A leucine projects from a helix of the Neisseriaceae protein TsaE, with acidic residues nearby and a strand alongside. TsaE, which helps make threonylcarbamoyladenosine in tRNA, is the target here for a 69-residue helical minibinder.

Target sequence: METVFLPDEAAAVQFARKWADCLTAPCVVYLLGDLGAGKTTFARGLLRGMGYDGAVKSPTYALVESYAFPDKTVHHFDLYRFSSPGEWDDAGLGELFASDSIGLIEWPQQGRGFVPAADLIFEFSVCGQGRNCTVSAQSETGKRSVDLWQN

Starting binder: MAERILKRLRVLLRILRSTGAGREAEAIVEEAMREVKKNPNDEKKLKRLYRIALRAYKESLRRLRRRRR

Predicted structure:
């Protein structure tokens, strides 16, 4: 478990870009934190670091937005508007994953009991004018990614 | 069951449209949606339609990744 202080948006983007090099599919990533805490900024920076240069917004209404890269597919989920956890299964979201998939799941608690277990958890919180991000590995896959990030 | 399958097919179609993965897969998913509406109580057919659509979706994303290398 490691906590990093991100003083501004530029620092948050740089943090996310570094992580783009450390994630290996398949991987499930939880993005925790309140509205506006930095989850989508992190997702955008991550996708930029992987080579995506288009607009990135949280898919709050669409549930999922997907990004294809030469070696992997990233599925960015936002479960904020779930009325029950079973909506994960009803919408078939788990069937979108393959061995080359990275899942970025915002508001995973809304799908508790149905969403796949995390390999990594990033938890964002407001800290003065900046943000804190706590990174936790939940599996051997997650630990390997943390090791790569730390060298 | 029909409503669940339609919800899943709508998710697939939205991804196919937004990524530009291919109109062939979009057409397969759209046809599956029409068939589900036409035969909402035939559970074996509904499951088969979804599997066909899901396979087409996955293949289209795989092809899209090759084009982006």

That leucine, the target's Leu96, meets the binder's first and third helices. Every structure and effect on binding below comes from computation, not experiment. Changed residues are always the binder's, and the residues they touch are the target's.

## Step 1: Positions 11 and 15

The first helix receives isoleucine in place of Val11, which touches Leu96, and valine in place of Ile15, which touches Val64, Ser66 and Leu96. From what the model says, the pair likely enhances binding, and both changes are kept.

Ile11 reaches Ala91 and Leu93 as well as Leu96, while Val15 gives up Val64. Moving bulk one turn along the helix may fit this hydrophobic patch better.

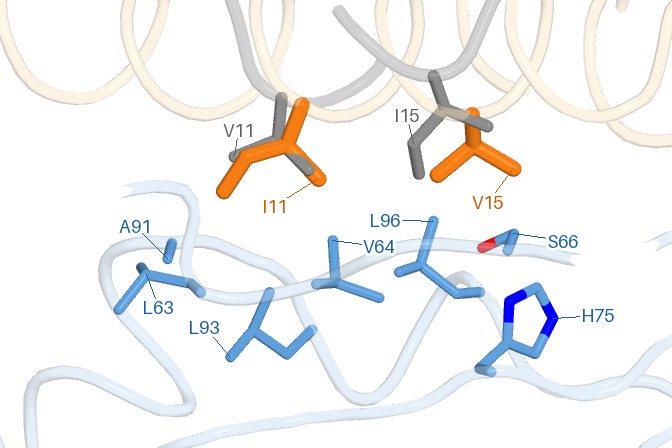
Isoleucine in place of Val11 and valine in place of Ile15 near target Leu93 and Leu96, with old side chains gray, new ones orange and target residues blue. Throughout, dashed lines are the polar contacts of just the one model drawn; the text follows the consensus of the predictions, so the two can differ.

## Step 2: Positions 54 and 69

This step puts phenylalanine in place of Leu54, which rests against Glu95, and lysine in place of Arg69, which grazes Pro70. The variant behaves in the model as a severely compromised binder.

No reliable arrangement of the complex emerges. The ring may crowd Glu95, but the changes cannot be separated.

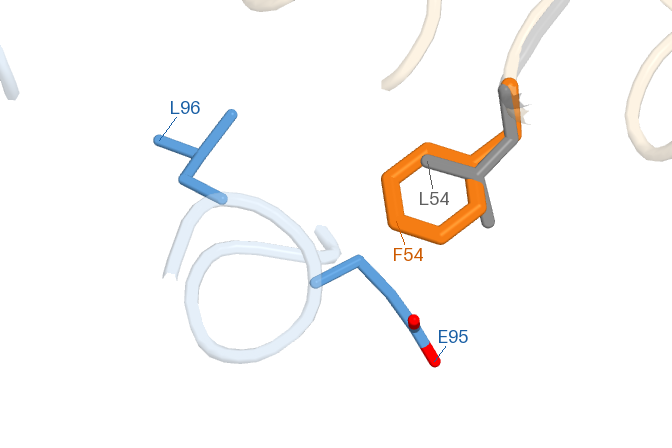
Phenylalanine in place of Leu54, overlaid on the earlier pose beside target Glu95 and Leu96.

## Step 3: Positions 14 and 65

Next come histidine in place of Arg14 and leucine in place of Arg65. The arginines form salt bridges with Glu65 and Asp100, respectively. Relative to the best design so far, the pair seems to leave predicted complex formation about the same, and it is not kept.

His14 hydrogen-bonds to Glu65 and the Val64 backbone, and Leu65 still lies against Lys72 and Asp100. Neither salt bridge appears essential.

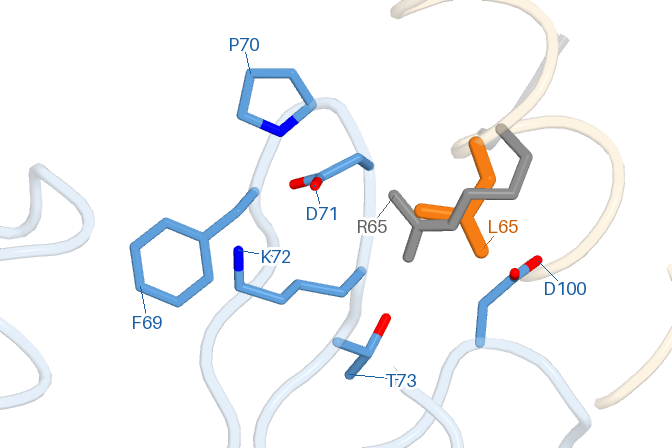
Leucine in place of Arg65, near target Lys72, Thr73 and Asp100.

## Step 4: Positions 1 and 65

The binder takes phenylalanine in place of Met1, which has no lasting contact, and proline in place of Arg65, which engages Phe69, Lys72, Thr73 and Asp100. Scored against the target, the variant shows a large loss in predicted affinity.

Phe1 finds no steady partner, and Pro65 only brushes Pro70. Since leucine is tolerated at 65, a plausible cause is that proline, lacking an amide hydrogen, disrupts the third helix.

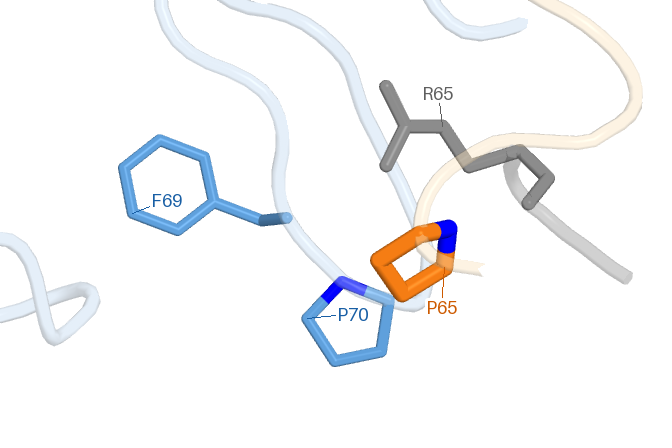
Proline in place of Arg65 near target Phe69 and Pro70, with the old binder overlaid on the new pose.

## Step 5: Positions 18 and 19

The changes are asparagine in place of Ser18, which hydrogen-bonds to the Ser66 backbone, and valine in place of Thr19, which touches Ser66 and Ala68. The binder bearing them is predicted to outperform the best design so far, and both carry forward.

Asn18 keeps the backbone bond and adds a hydrogen bond to Glu65, while Val19 retains threonine's partners. Longer polar reach at 18 and a nonpolar surface at 19 may both suit the strand.

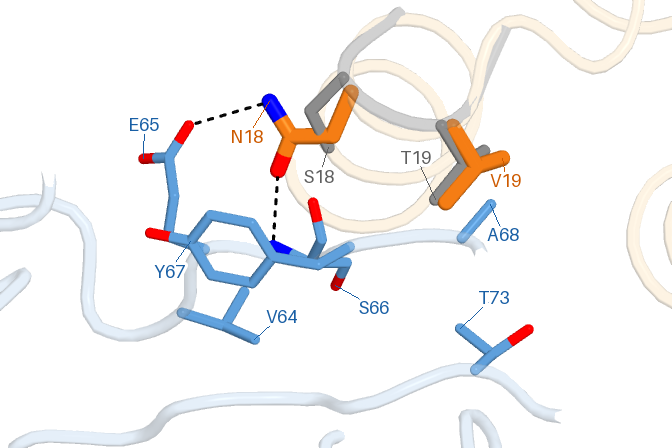
Asparagine in place of Ser18 and valine in place of Thr19, along target Glu65, Ser66 and Ala68.

## Step 6: Positions 8 and 19

Here histidine stands in place of Arg8, and tyrosine in place of Val19. Arg8 hydrogen-bonds to the backbone of Asp89 and Asp90, and Val19 touches Ser66 and Ala68. With these changes, the binder's modelled hold loosens sharply.

The binder cannot be placed with confidence. Histidine may be too short to reach the backbone, or tyrosine too bulky for the strand.

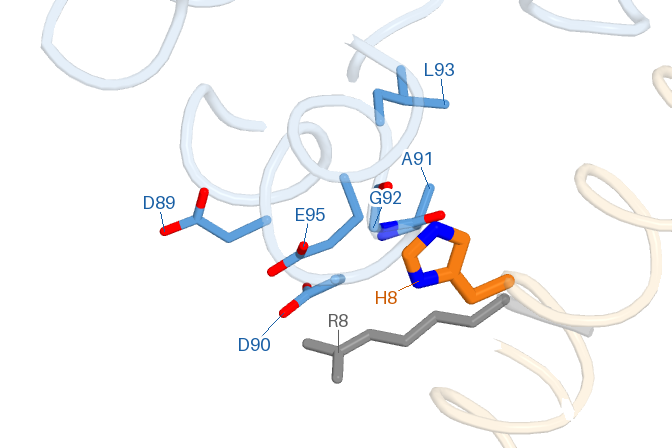
Histidine in place of Arg8, overlaid on the earlier pose near target Asp89 and Asp90.

## Step 7: Positions 4 and 7

Glutamine in place of Arg4 accompanies glutamate in place of Lys7. The old residues form salt bridges with Asp90 and Glu87, respectively. The model suggests that the pair greatly diminishes binding.

No dependable pose results. Removing positive charges and adding a negative one probably sets up repulsion with this acidic stretch of the target.

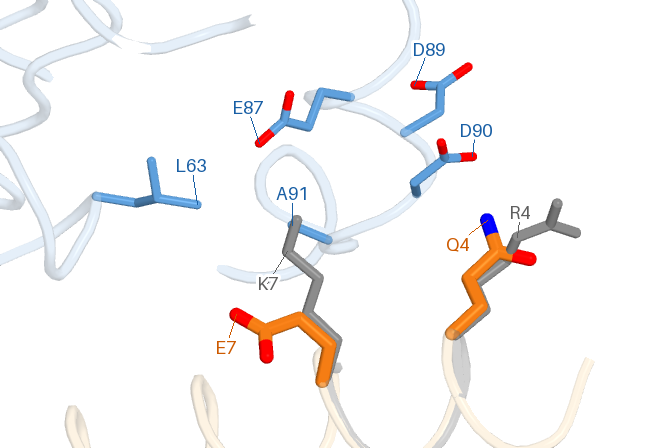
Glutamine in place of Arg4 and glutamate in place of Lys7, overlaid on the earlier pose near target Glu87 and Asp90.

## Step 8: Positions 50 and 54

The third helix receives asparagine in place of Tyr50, which skims Gly92 and Glu95, and valine in place of Leu54, which leans on Glu95. The variant is predicted to behave as a much poorer binder.

Asn50 has no stable contact, though Val54 still meets Glu95. The binder's Ile11 loses Val64 and Leu96, so the smaller residues may alter how the whole binder sits.

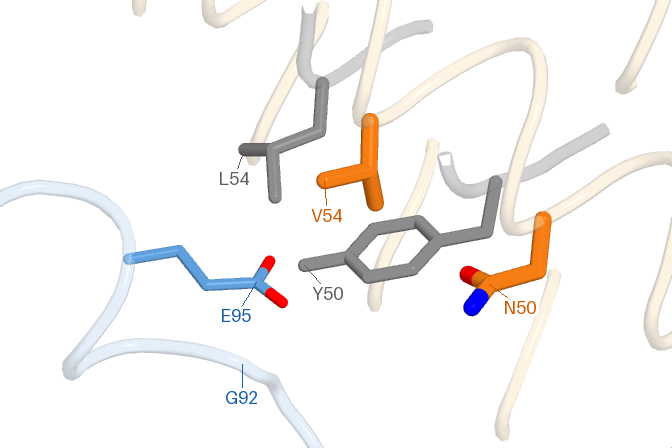
Asparagine in place of Tyr50 and valine in place of Leu54, near target Gly92 and Glu95.

## Step 9: Positions 4 and 19

This step tries asparagine in place of Arg4, the partner of Asp90, and tryptophan in place of Val19, which lies on Ser66 and Ala68. Relative to the best design so far, the pair seems in the model to strongly disfavor complex formation.

Trp19 adds Thr73 and His75, but the binder's Val15 loses Leu96 and its Asn18 loses the Ser66 backbone bond. The ring may wedge the helix away, although the salt bridge lost at position 4 could also matter.

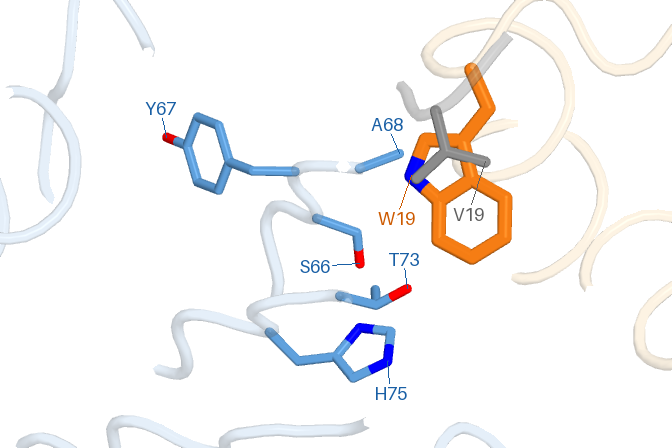
Tryptophan in place of Val19, near target Ser66, Ala68, Thr73 and His75.

## Step 10: Positions 7 and 68

Leucine goes in place of both Lys7, which pairs with Glu87 and touches Ala91, and Arg68, which touches Pro70. Scored against the target, the variant shows a gain in predicted affinity and becomes the best design so far.

Leu7 keeps Ala91 without the salt bridge, and Leu68 spreads over the target's Ala68, Phe69 and Pro70. Either leucine may help by matching a nonpolar surface.

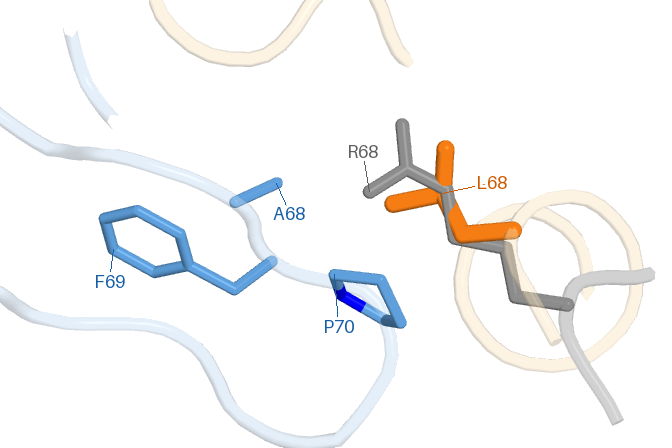
Leucine in place of Arg68, beside target Ala68, Phe69 and Pro70.

## Step 11: Positions 15 and 54

The binder takes threonine in place of Val15, which touches Ser66 and Leu96, and tyrosine in place of Leu54, which touches Glu95. It is predicted to underperform the best design so far by a wide margin.

Thr15 loses Leu96. Tyr54 hydrogen-bonds to the Glu95 backbone, but the binder's Tyr57 and Lys58 lose polar links to Leu96 and Glu95, respectively. A hydroxyl may be unwelcome beside Leu96, or the ring may displace the third helix.

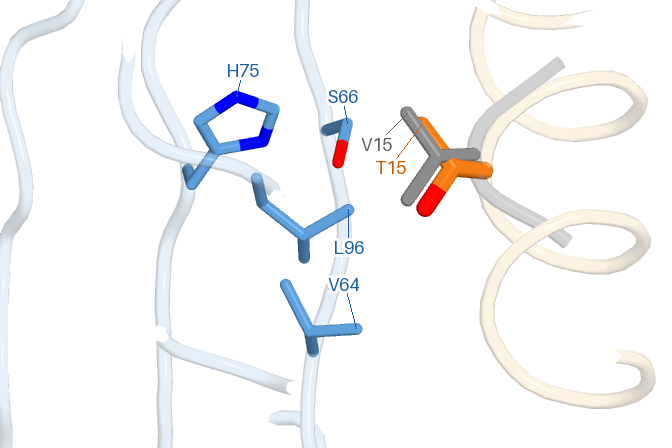
Threonine in place of Val15, near target Ser66 and Leu96.

## Step 12: Positions 14 and 16

Histidine in place of Arg14 returns, now with methionine in place of Leu16. Arg14 engages Ala62, Val64 and Glu65, whereas Leu16 has no regular partner. With these changes, the predicted hold is essentially unchanged, and neither is adopted.

Met16 stays out of the interface. His14 again hydrogen-bonds to Glu65 and the Val64 backbone, which probably lets it stand in for arginine.

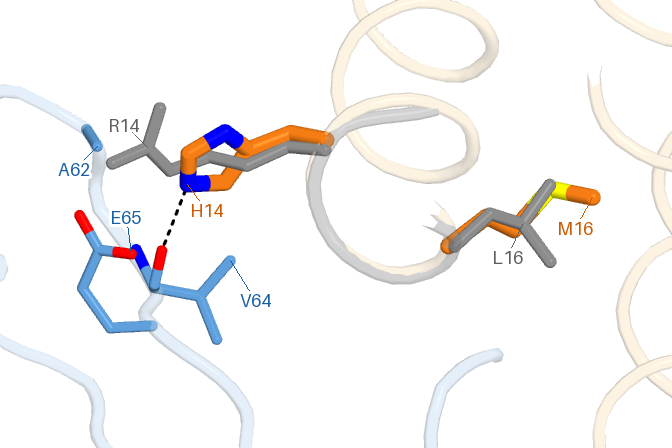
Histidine in place of Arg14 and methionine in place of Leu16, with target Ala62, Val64 and Glu65.

## Step 13: Positions 19 and 68

Phenylalanine goes in place of both Val19, which spans the target's Ser66 to Ala68, and Leu68, which spans its Ala68 to Pro70. By the model's account, this likely diminishes binding.

Phe19 adds Thr73, while Phe68 keeps only Pro70. Rigid rings may follow these surfaces less well than aliphatic side chains do.

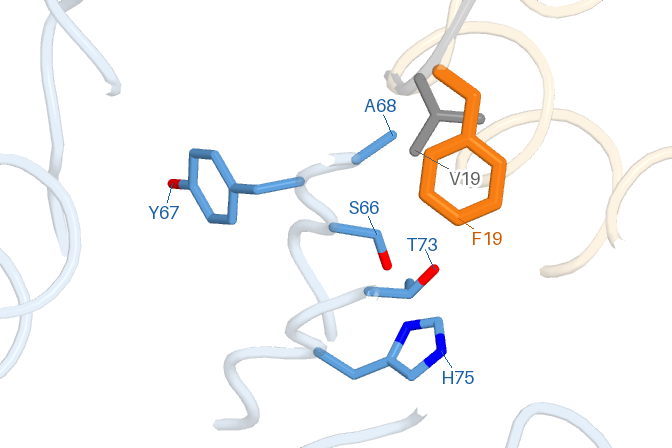
Phenylalanine in place of Val19, near target Ser66, Tyr67, Ala68 and Thr73.

## Step 14: Positions 11 and 65

The changes are methionine in place of Ile11, which sits among Leu63, Val64, Leu93 and Leu96, and phenylalanine in place of Arg65, which engages Phe69 through Thr73 and Asp100. The variant behaves in the model as a compromised binder.

Met11 gains Ala91 but loses Val64 and Leu96, and Phe65 forfeits arginine's polar bonds. Leucine's earlier tolerance at 65 points tentatively to methionine as the cause.

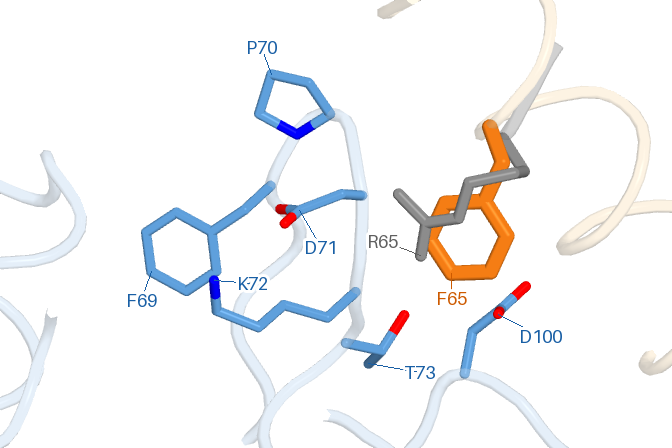
Phenylalanine in place of Arg65, near target Lys72, Thr73 and Asp100.

## Step 15: Positions 8 and 12

Histidine in place of Arg8 now accompanies methionine in place of Leu12. Arg8 bonds to the backbone of Asp89 and Asp90, and Leu12 just reaches Leu96. Relative to the best design so far, the pair is predicted to strongly disfavor complex formation.

The model settles on no convincing pose. Both variants with His8 fare this way, which implicates the loss of arginine's reach, though neither isolates it.

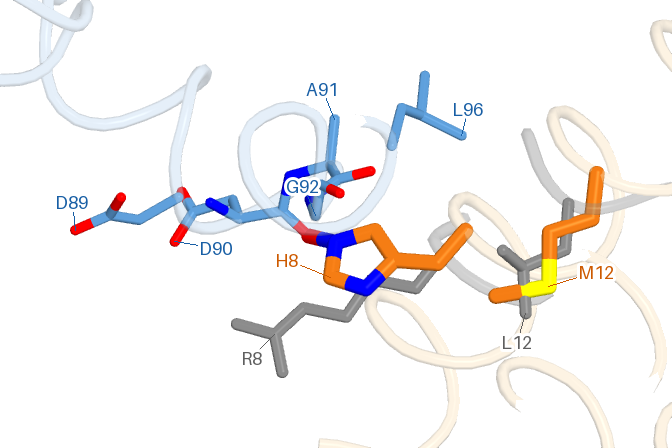
Histidine in place of Arg8 and methionine in place of Leu12, with target Asp89, Asp90 and Leu96.

## Step 16: Positions 11 and 18

This step puts alanine in place of Ile11, which fills the patch around Leu96, and methionine in place of Asn18, which hydrogen-bonds to Glu65 and Ser66. Scored against the target, the variant shows a steep loss in computed affinity.

There is no trustworthy pose to inspect. Alanine probably leaves the patch underfilled, and methionine cannot reproduce asparagine's hydrogen bonds.

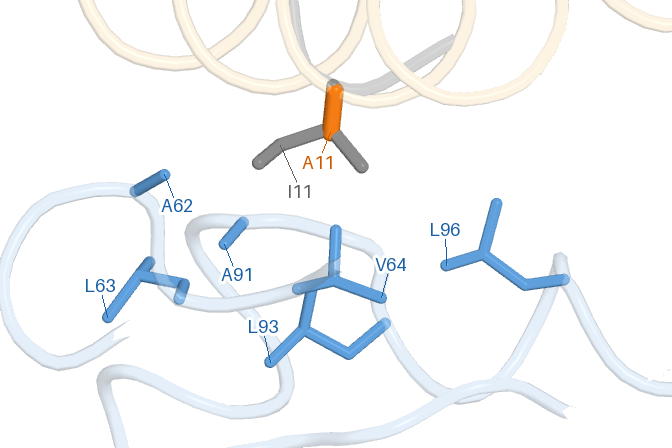
Alanine in place of Ile11, overlaid on the earlier pose among target Leu63, Val64, Leu93 and Leu96.

## What the target wants

The best design overall comes from step 10 and is predicted to bind far better than the start. It carries Leu7, Ile11, Val15, Asn18, Val19 and Leu68.

Final binder: MAERILLRLRILLRVLRNVGAGREAEAIVEEAMREVKKNPNDEKKLKRLYRIALRAYKESLRRLRRRLR

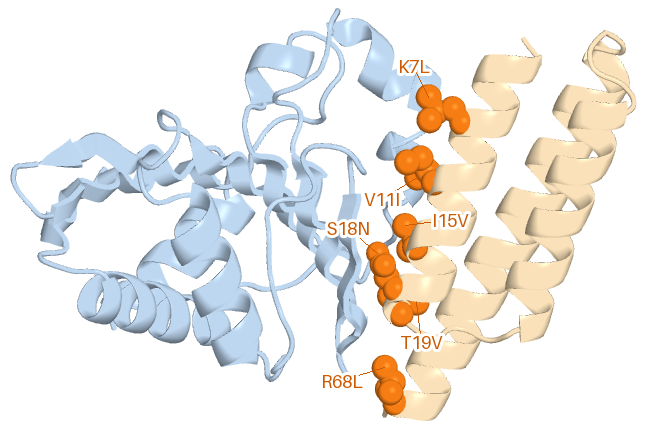
The final complex, with the target pale blue, the binder pale orange and side chains that differ from the start as orange spheres.

Because all changes come in pairs, preferences at single positions are inferences. The predictions favor a first helix that covers the target's Leu96 patch with isoleucine at 11 and valine at 15, and reaches the Asp89 and Asp90 backbone with arginine at 8. Arginine at 4 and leucine at 7 suit the neighboring surface. Along the target's strand, they favor hydrogen bonding from arginine or histidine at 14 and asparagine at 18, followed by a compact valine at 19.

On the third helix, the predictions favor leucine at 54 against the target's Glu95, leucine at 68 against its Ala68 to Pro70, and arginine or leucine at 65. They argue against aromatic rings at 19 or 54, histidine at 8, small or polar residues facing Leu96, negative charge at 7 and proline within the helix.